The starting design is a 70-residue minibinder with three helices, set against strands and loops of a PEP-CTERM protein-sorting domain-containing protein from Alphaproteobacteria. All structures and outcomes here are computed, so experiments might show something different.

Target sequence: MAPAAHAVVLLDEPTATAEIGSPGSTTRSFTAGAGAGGIAFTVNGYRTLDGVGSFTDTFTLLLNGDAIYSGSFNLGGGGVDTVFLAPIGASQVISTPGINLGGTAVITVPLALLAGSNSLEFRYEGSDQGLNDEAWGLSALTVTGNALVPEPASWALLVAGFGLTGAALRRRRRALV

Starting binder: QERIMTKKEKKAAMKDLKDIQKRMEERGFFVNPPAANFLEKNIEAVDKAETFDEFMEEFDKLAEEYKAAQ

Modelled complex:
């Protein structure tokens, strides 16, 4: 009797994060019910992140410690937009205004969530090129999925309801007969 | 004078690509096969090239093959 997957919002961070260096990462934790979910977010590259090329910077999304999405995108530094890992149904739209002008990757990834605590890590990696210009961040971050249903409260209400029904039956017996 | 790829630069580029390969091996059912081939061939190109122009010639061919496989 599990309900159909309900697309409730489990995490919502619409505004841009502070700039994060590369290599670097940021994490989020949230509570969910088990089952299918999704994440949508924008990676903001501020200057020179590279797609696959002579230099390669790599974005990875990890769910509960497992890499589930990974790609390398030209966000101002050049190179070829390349997706290395993705579940079926993932998508990305890369916008690159020009050399050294940063760019955005708008990414959607289906998730398989655990009941209870789930963690996300957004990670950028790339070999040190002697530059501090490889800055990125996130915006428009939304996670959807099943809410965790509080078991004890639900069962407690059912038990209380049954007990009150029993008390009413005892009162009726005394009064009528 | 063509820009020579130093051993340090090759090692850094190679490390990046091999770290991705390892992650792909760990998540095999998520792997994008055209990207795996592109990565593998780029690793070979980095290893063989002496100059950036040599690398870029091979890379351009590989990029076109990858785009065609999408």
């Amino acid at each position: 009797m599990a309900p159909a997957a309900h697309a409730v919002v489990l995490l919502d961070e619409p505004t841009a994060t502070a700039e994060i260096g590369s290599p670097g990462s940021t994490t989020r934790s949230f509570t969910a019910g088990a089952g299918a979910g999704g994440i949508a977010f924008t990676v903001n590259g501020y200057r020179t992140l590279d797609g696959v090329g002579s230099f390669t910077d790599t974005f990875t999304l990890l769910l509960n410690g497992d890499a589930i999405y990974s790609g390398s995108f030209n966000l101002g530094g050049g190179g070829v937009d390349t997706v290395f890992l993705a579940p079926i149904g993932a998508s990305q739209v890369i916008s690159t205004p020009g050399i050294n002008l940063g760019g955005t990757a708008v990414i959607t990834v289906p998730l398989a969530l655990l009941a209870g605590s789930n963690s996300l890590e957004f990670r950028y990696e790339g070999s040190d090129q002697g530059l501090n210009d490889e800055a990125w961040g996130l915006s428009a971050l939304t996670v959807t999925g099943n809410a965790l249903v509080p078991e004890p409260a639900s069962w407690a209400l059912l038990v209380a309801g049954f007990g009150l029904t029993g008390a009413a039956l005892r009162r009726r017996r005394r009064a009528l007969v | 004078q063509e820009r020579i790829m130093t051993k340090k630069e090759k090692k850094a580029a190679m490390k990046d690509l091999k770290d991705i390969q390892k992650r792909m091996e760990e998540r095999g059912f998520f792997v994008n096969p055209p990207a795996a081939n592109f990565l593998e061939k780029n690793i070979e190109a980095v290893d063989k090239a002496e100059t950036f122009d040599e690398f870029m010639e091979e890379f351009d061919k590989l990029a076109e093959e990858y785009k065609a496989a999408q």

The binder's first helix runs from target S127 to the hydrophobic target pair F84 and L85. The following loop makes backbone hydrogen bonds with target F84 and A86, while the second and third helices cover target V52 and V80. This design is the first incumbent, the best so far, and each trial edits the incumbent and is compared with it.

Trial 1 is I20L-position and loop work together with a third-helix edit: I20->L/F30->K/A63->K. Binder I20, in the first helix, rests on target T58 and F84, loop residue F30 on target I68, L85, A86 and P87, and A63 grazes target V80. The variant is predicted to bind far more weakly and has no reliable placement. Putting a charge in a hydrophobic site may contribute, though the three effects cannot be separated.

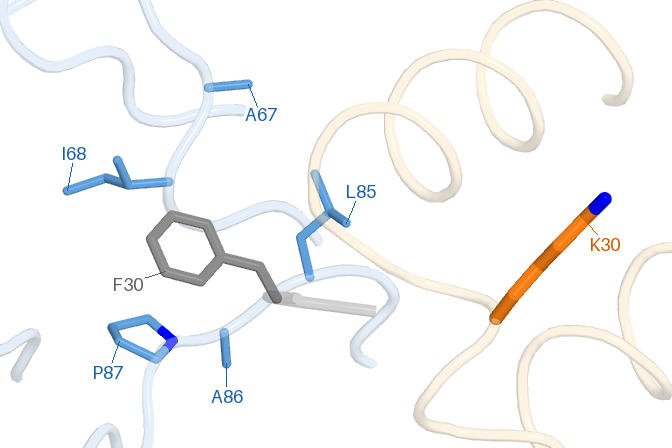
F30->K overlaid on the earlier pose, with the old side chain gray, the new one orange and target residues, including I68, L85 and P87, blue. These views use one predicted model apiece and draw its polar contacts as dashes; some don't hold up in repeat predictions, and the text doesn't count them.

Trial 2, R23->H, changes a first-helix arginine that lies against target A67 and L85 and forms a salt bridge with target E125, near the like charge of target R123. It underperforms badly in silico, leaving its position uncertain. Histidine, shorter and mostly neutral, probably cannot keep the bridge.

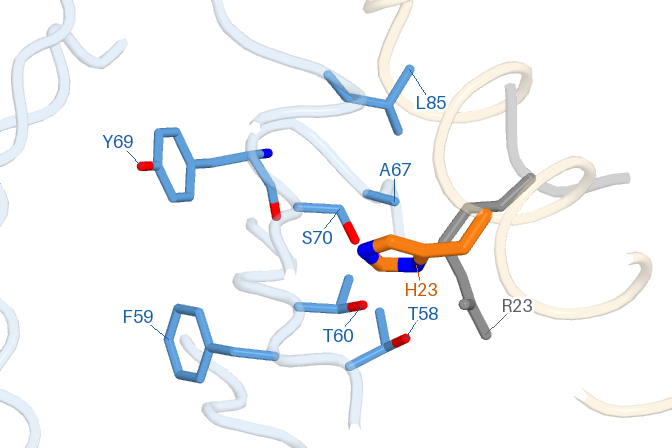
R23->H overlaid near target T60, A67 and L85.

Trial 3 combines N32->H/F38->I/F59->I. Loop residue N32 hydrogen-bonds to the target backbone at V83 and F84, while F38 in the second helix and F59 in the third both cover target V52 and V80. Predicted binding is much weaker, with no clear docking. The isoleucines may cover too little of that patch.

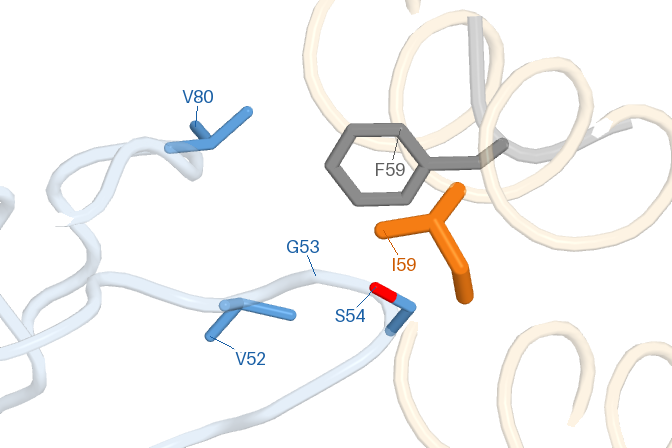
F59->I overlaid near target V52, G53 and V80.

In trial 4, D16->S replaces a first-helix aspartate that touches target G126 and hydrogen-bonds to target S127, including its backbone. The edit underperforms heavily in silico. No dependable complex emerges, and serine plausibly lacks the reach and charge to hold this target loop.

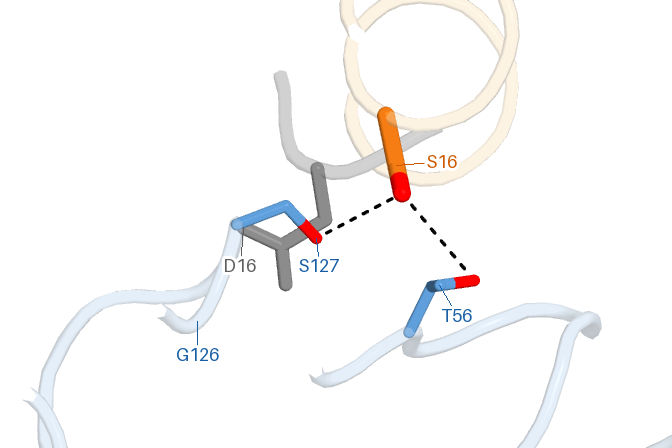
D16->S beside target G126 and S127.

Trial 5, L39->I, alters a second-helix leucine that only brushes target F84. The variant is predicted to bind more tightly and becomes the incumbent. Binder I39 sits against both target V52 and F84. Isoleucine branches closer to the backbone, which seems to put the same hydrophobic bulk where it fits better.

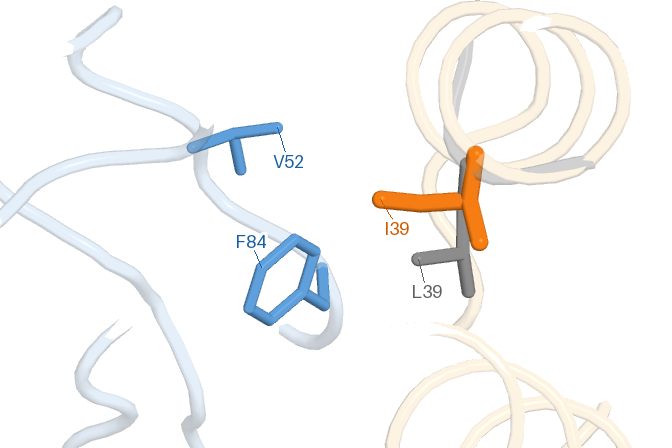
L39->I beside target V52 and F84.

Trial 6 is R27->N/V31->W/N32->M. First-helix R27 contacts target D66, A67 and L85, loop residue V31 touches target L85, and binder N32 bonds to the target backbone. In silico it falls far short of the incumbent, without a settled binding mode. Tryptophan may crowd the loop, and methionine lacks asparagine's hydrogen-bonding amide.

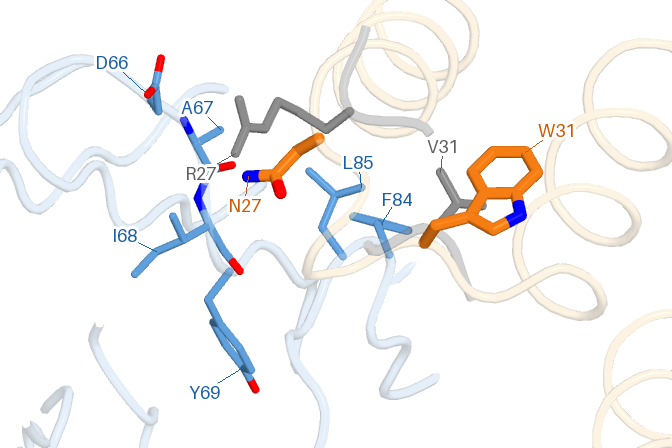
R27->N/V31->W overlaid near target D66, A67 and L85.

Trial 7 brings A12->Q/F30->N/F38->L. The backbone of first-helix A12 bonds to target S127, binder F30 lies by target L85 and P87, and binder F38 covers target V52 and V80. Much weaker binding is predicted. The new contacts are uncertain, but the loss of two aromatic rings is a reasonable suspect.

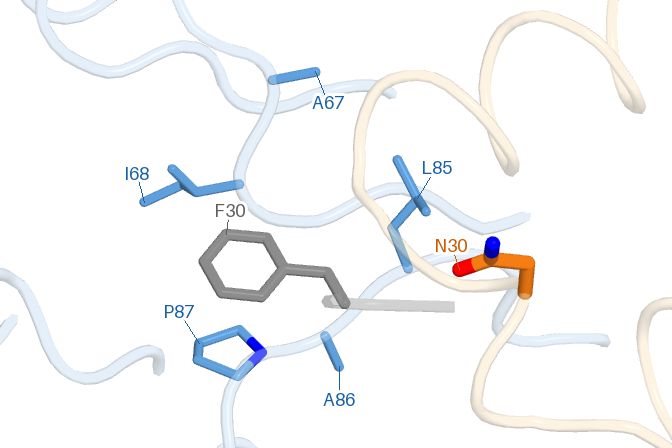
F30->N overlaid near target I68, L85 and P87.

Trial 8 makes D19->N/R23->L/F30->K. First-helix D19 has no lasting target contact, binder R23 pairs with target E125, and binder F30 spans target I68 and L85 through P87. The variant underperforms in silico. Binder N19 stays uninvolved, L23 touches target L85, and K30 keeps only target A86 and P87. The lost salt bridge, packing and backbone bond to target A86 could each contribute.

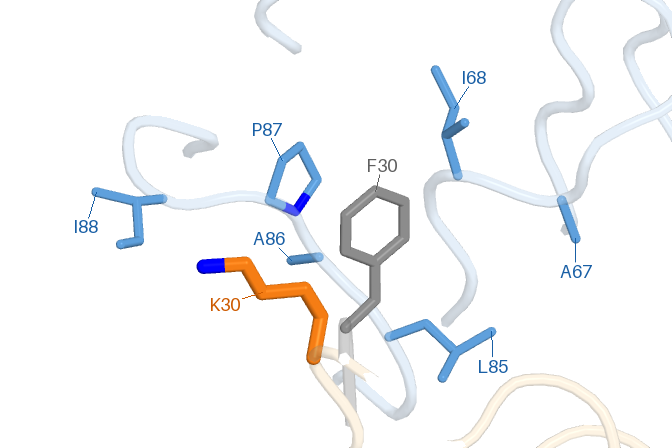
F30->K beside target L85, A86 and P87.

Trial 9, R27->E/A35->I/Y66->V, involves each helix in turn: binder R27 lies by target D66, A35 against target F84, and Y66 over target V80 and T82. It is predicted to bind far more weakly and cannot be placed with confidence. Repulsion from target D66, crowding at target F84 and the missing tyrosine ring are all possible causes.

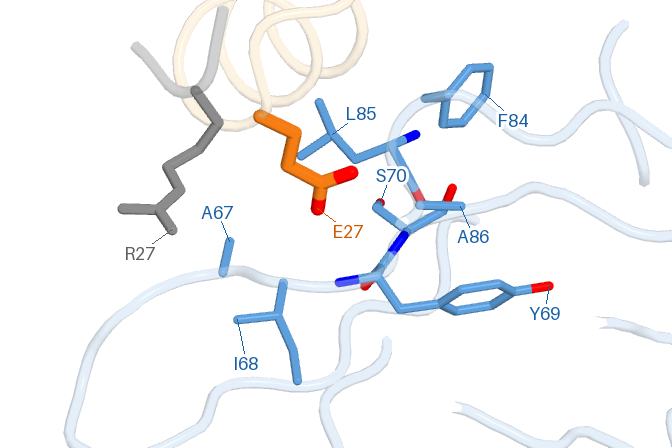
R27->E overlaid near target A67, I68 and L85.

Trial 10, F38->Y, adds a hydroxyl to the ring covering target V52 and V80. The result underperforms sharply in silico, with no trustworthy pose. The hydroxyl may lack room or a hydrogen-bond partner among these valines.

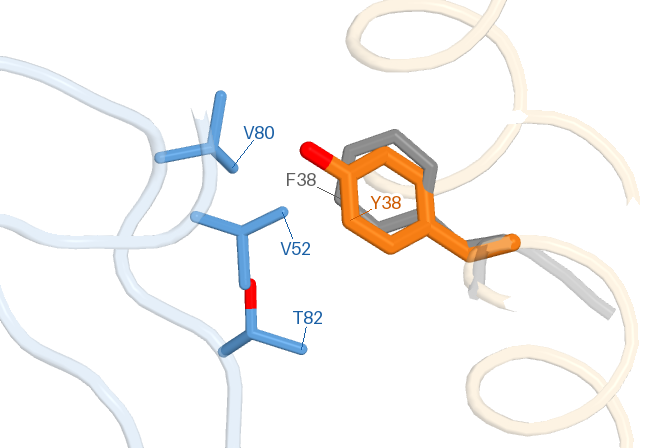
F38->Y overlaid near target V52, V80 and T82.

Trial 11 is R27->A, shortening the arginine that touches target D66, A67 and L85 and bonds to the backbone of target A67. It outperforms the incumbent in silico and is carried forward with I39. The alanine retains only target L85, while binder F38 gains contact with target T82. Removing the long side chain perhaps lets the binder settle a little differently.

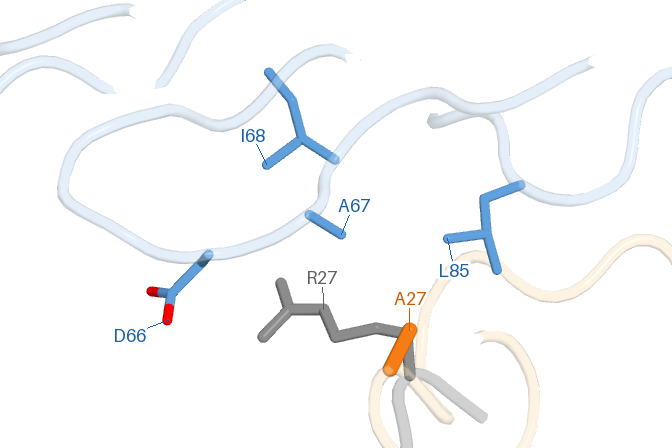
R27->A beside target D66, A67 and L85.

Trial 12 tries N42->R/F59->D/A63->L. Second-helix N42 skims target V52, binder F59 covers target V52, G53 and V80, and binder A63 just reaches target V80. Modelled binding is far weaker, and the interface is unresolved. A carboxylate against the valines is a likely cost, though the two larger side chains may also interfere.

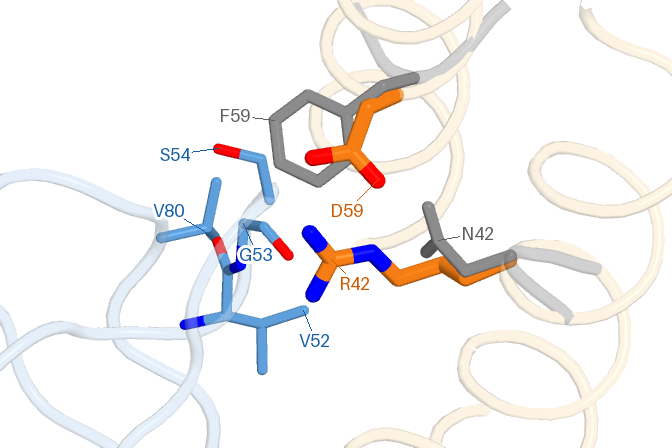
N42->R/F59->D overlaid near target V52, G53 and V80.

In trial 13, Y66->K replaces a tyrosine that lies on target V80 and T82 and, in this incumbent, bonds to the backbone of target V83. This variant greatly underperforms in silico and finds no convincing placement. A flexible lysine probably cannot supply both the flat surface and the well-positioned hydrogen bond.

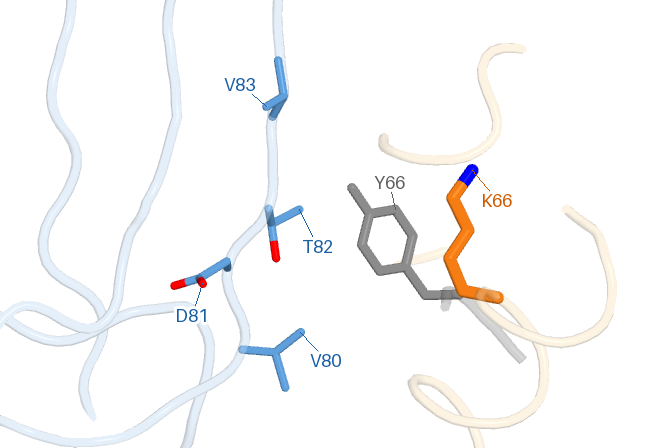
Y66->K overlaid near target V80, T82 and V83.

Trial 14 makes F30->K alone, at the ring resting on target I68, L85, A86 and P87. It is predicted to bind much more weakly. Its contacts cannot be read reliably, but the isolated edit suggests that this site favors a hydrophobic ring over a charged chain.

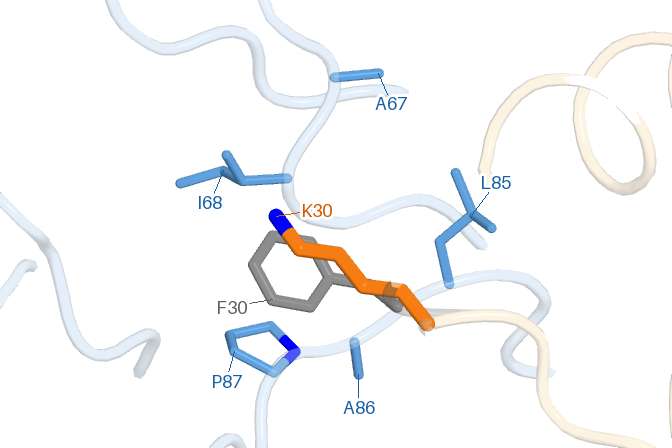
F30->K beside target I68, L85 and P87.

Trial 15 is D16->T/A35->W/F59->M. Binder D16 bonds to target S127, A35 faces target F84, and F59 covers target V52, G53 and V80. The combination underperforms by a wide margin in silico, with no well-defined complex. Threonine may lose the polar anchor, and tryptophan may not fit where alanine does.

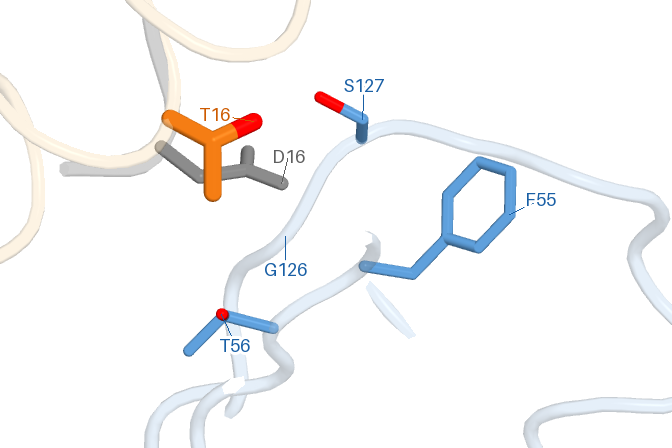
D16->T overlaid near target G126 and S127.

Trial 16, R23->L, replaces an arginine whose one steady contact is now the salt bridge to target E125. Predicted binding weakens greatly, and the binder's position becomes uncertain. In this background, leucine apparently does not make up for the lost charge pair.

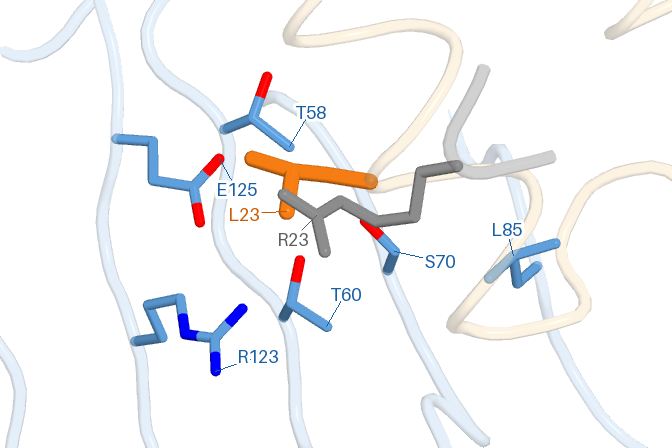
R23->L overlaid near target L85, R123 and E125.

Trial 17 combines R23->L/F59->H/L62->A. Binder R23 pairs with target E125, F59 covers target V52, G53 and V80, and third-helix L62 has no persistent target contact. The variant is predicted to bind far more tightly, and all three edits enter the incumbent. Binder L23 touches target L85, H59 keeps only target V52, and A62 still makes no steady contact. These contacts do not explain the gain. Since R23->L alone underperforms on the same background, one or both of the third-helix edits appear necessary.

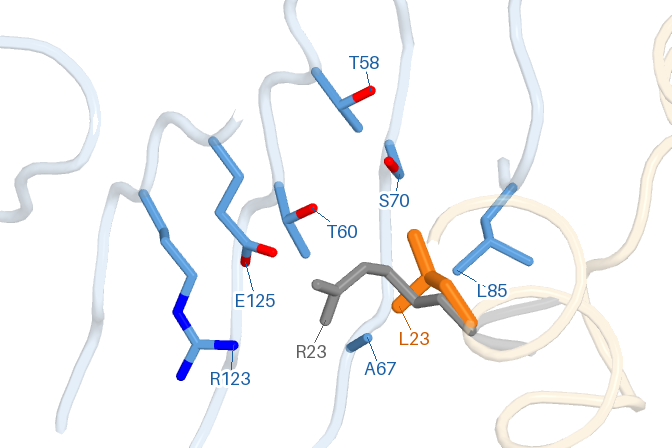
R23->L beside target L85, R123 and E125.

Trial 18 makes A27->V/F30->L/F55->E. Binder A27 and F30 both touch target L85, with F30 extending to target I68, A86 and P87, and third-helix F55 lies over target G53 and S54. It underperforms severely in silico and yields no reliable arrangement. Losing two rings and adding a charge may be responsible, though no edit is isolated.

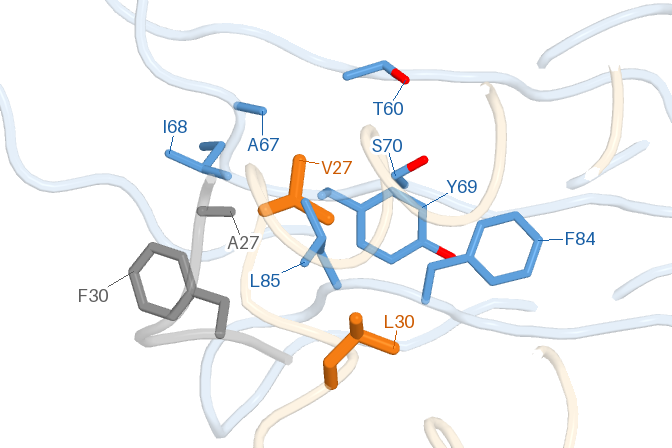
A27->V/F30->L overlaid near target A67, I68 and L85.

The best design is that of trial 17, carrying R23->L/R27->A/L39->I/F59->H/L62->A. It is predicted to bind far more tightly than the start, with a confidently modelled interface.

Final binder: QERIMTKKEKKAAMKDLKDIQKLMEEAGFFVNPPAANFIEKNIEAVDKAETFDEFMEEHDKAAEEYKAAQ

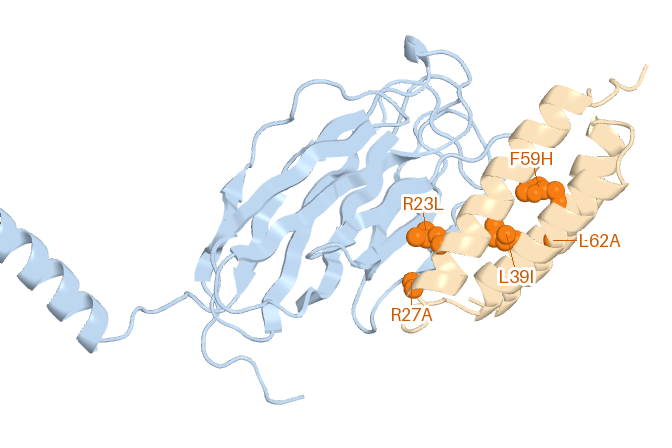
The whole final complex, with the target pale blue, the binder pale orange and side chains that differ from the start as orange spheres.

The predictions favor close hydrophobic cover of target F84 and L85, supplied by binder I20, L23, M24, A27, F30, V31, A35 and I39. They prefer phenylalanine at binder position 30, alanine over arginine at 27, and isoleucine over leucine at 39. Around target V52, V80 and T82, they favor phenylalanine at binder position 38 and tyrosine at 66. Polar anchoring comes from binder D16 at target S127 and binder N32 along the target backbone, although N32 is never edited alone. Leucine at binder position 23 is favored only together with H59 and A62; without them, the salt-bridging arginine does better. The clearest things to avoid in the binder are lysine at 30 or 66, an added hydroxyl at 38, and serine in place of the aspartate at 16.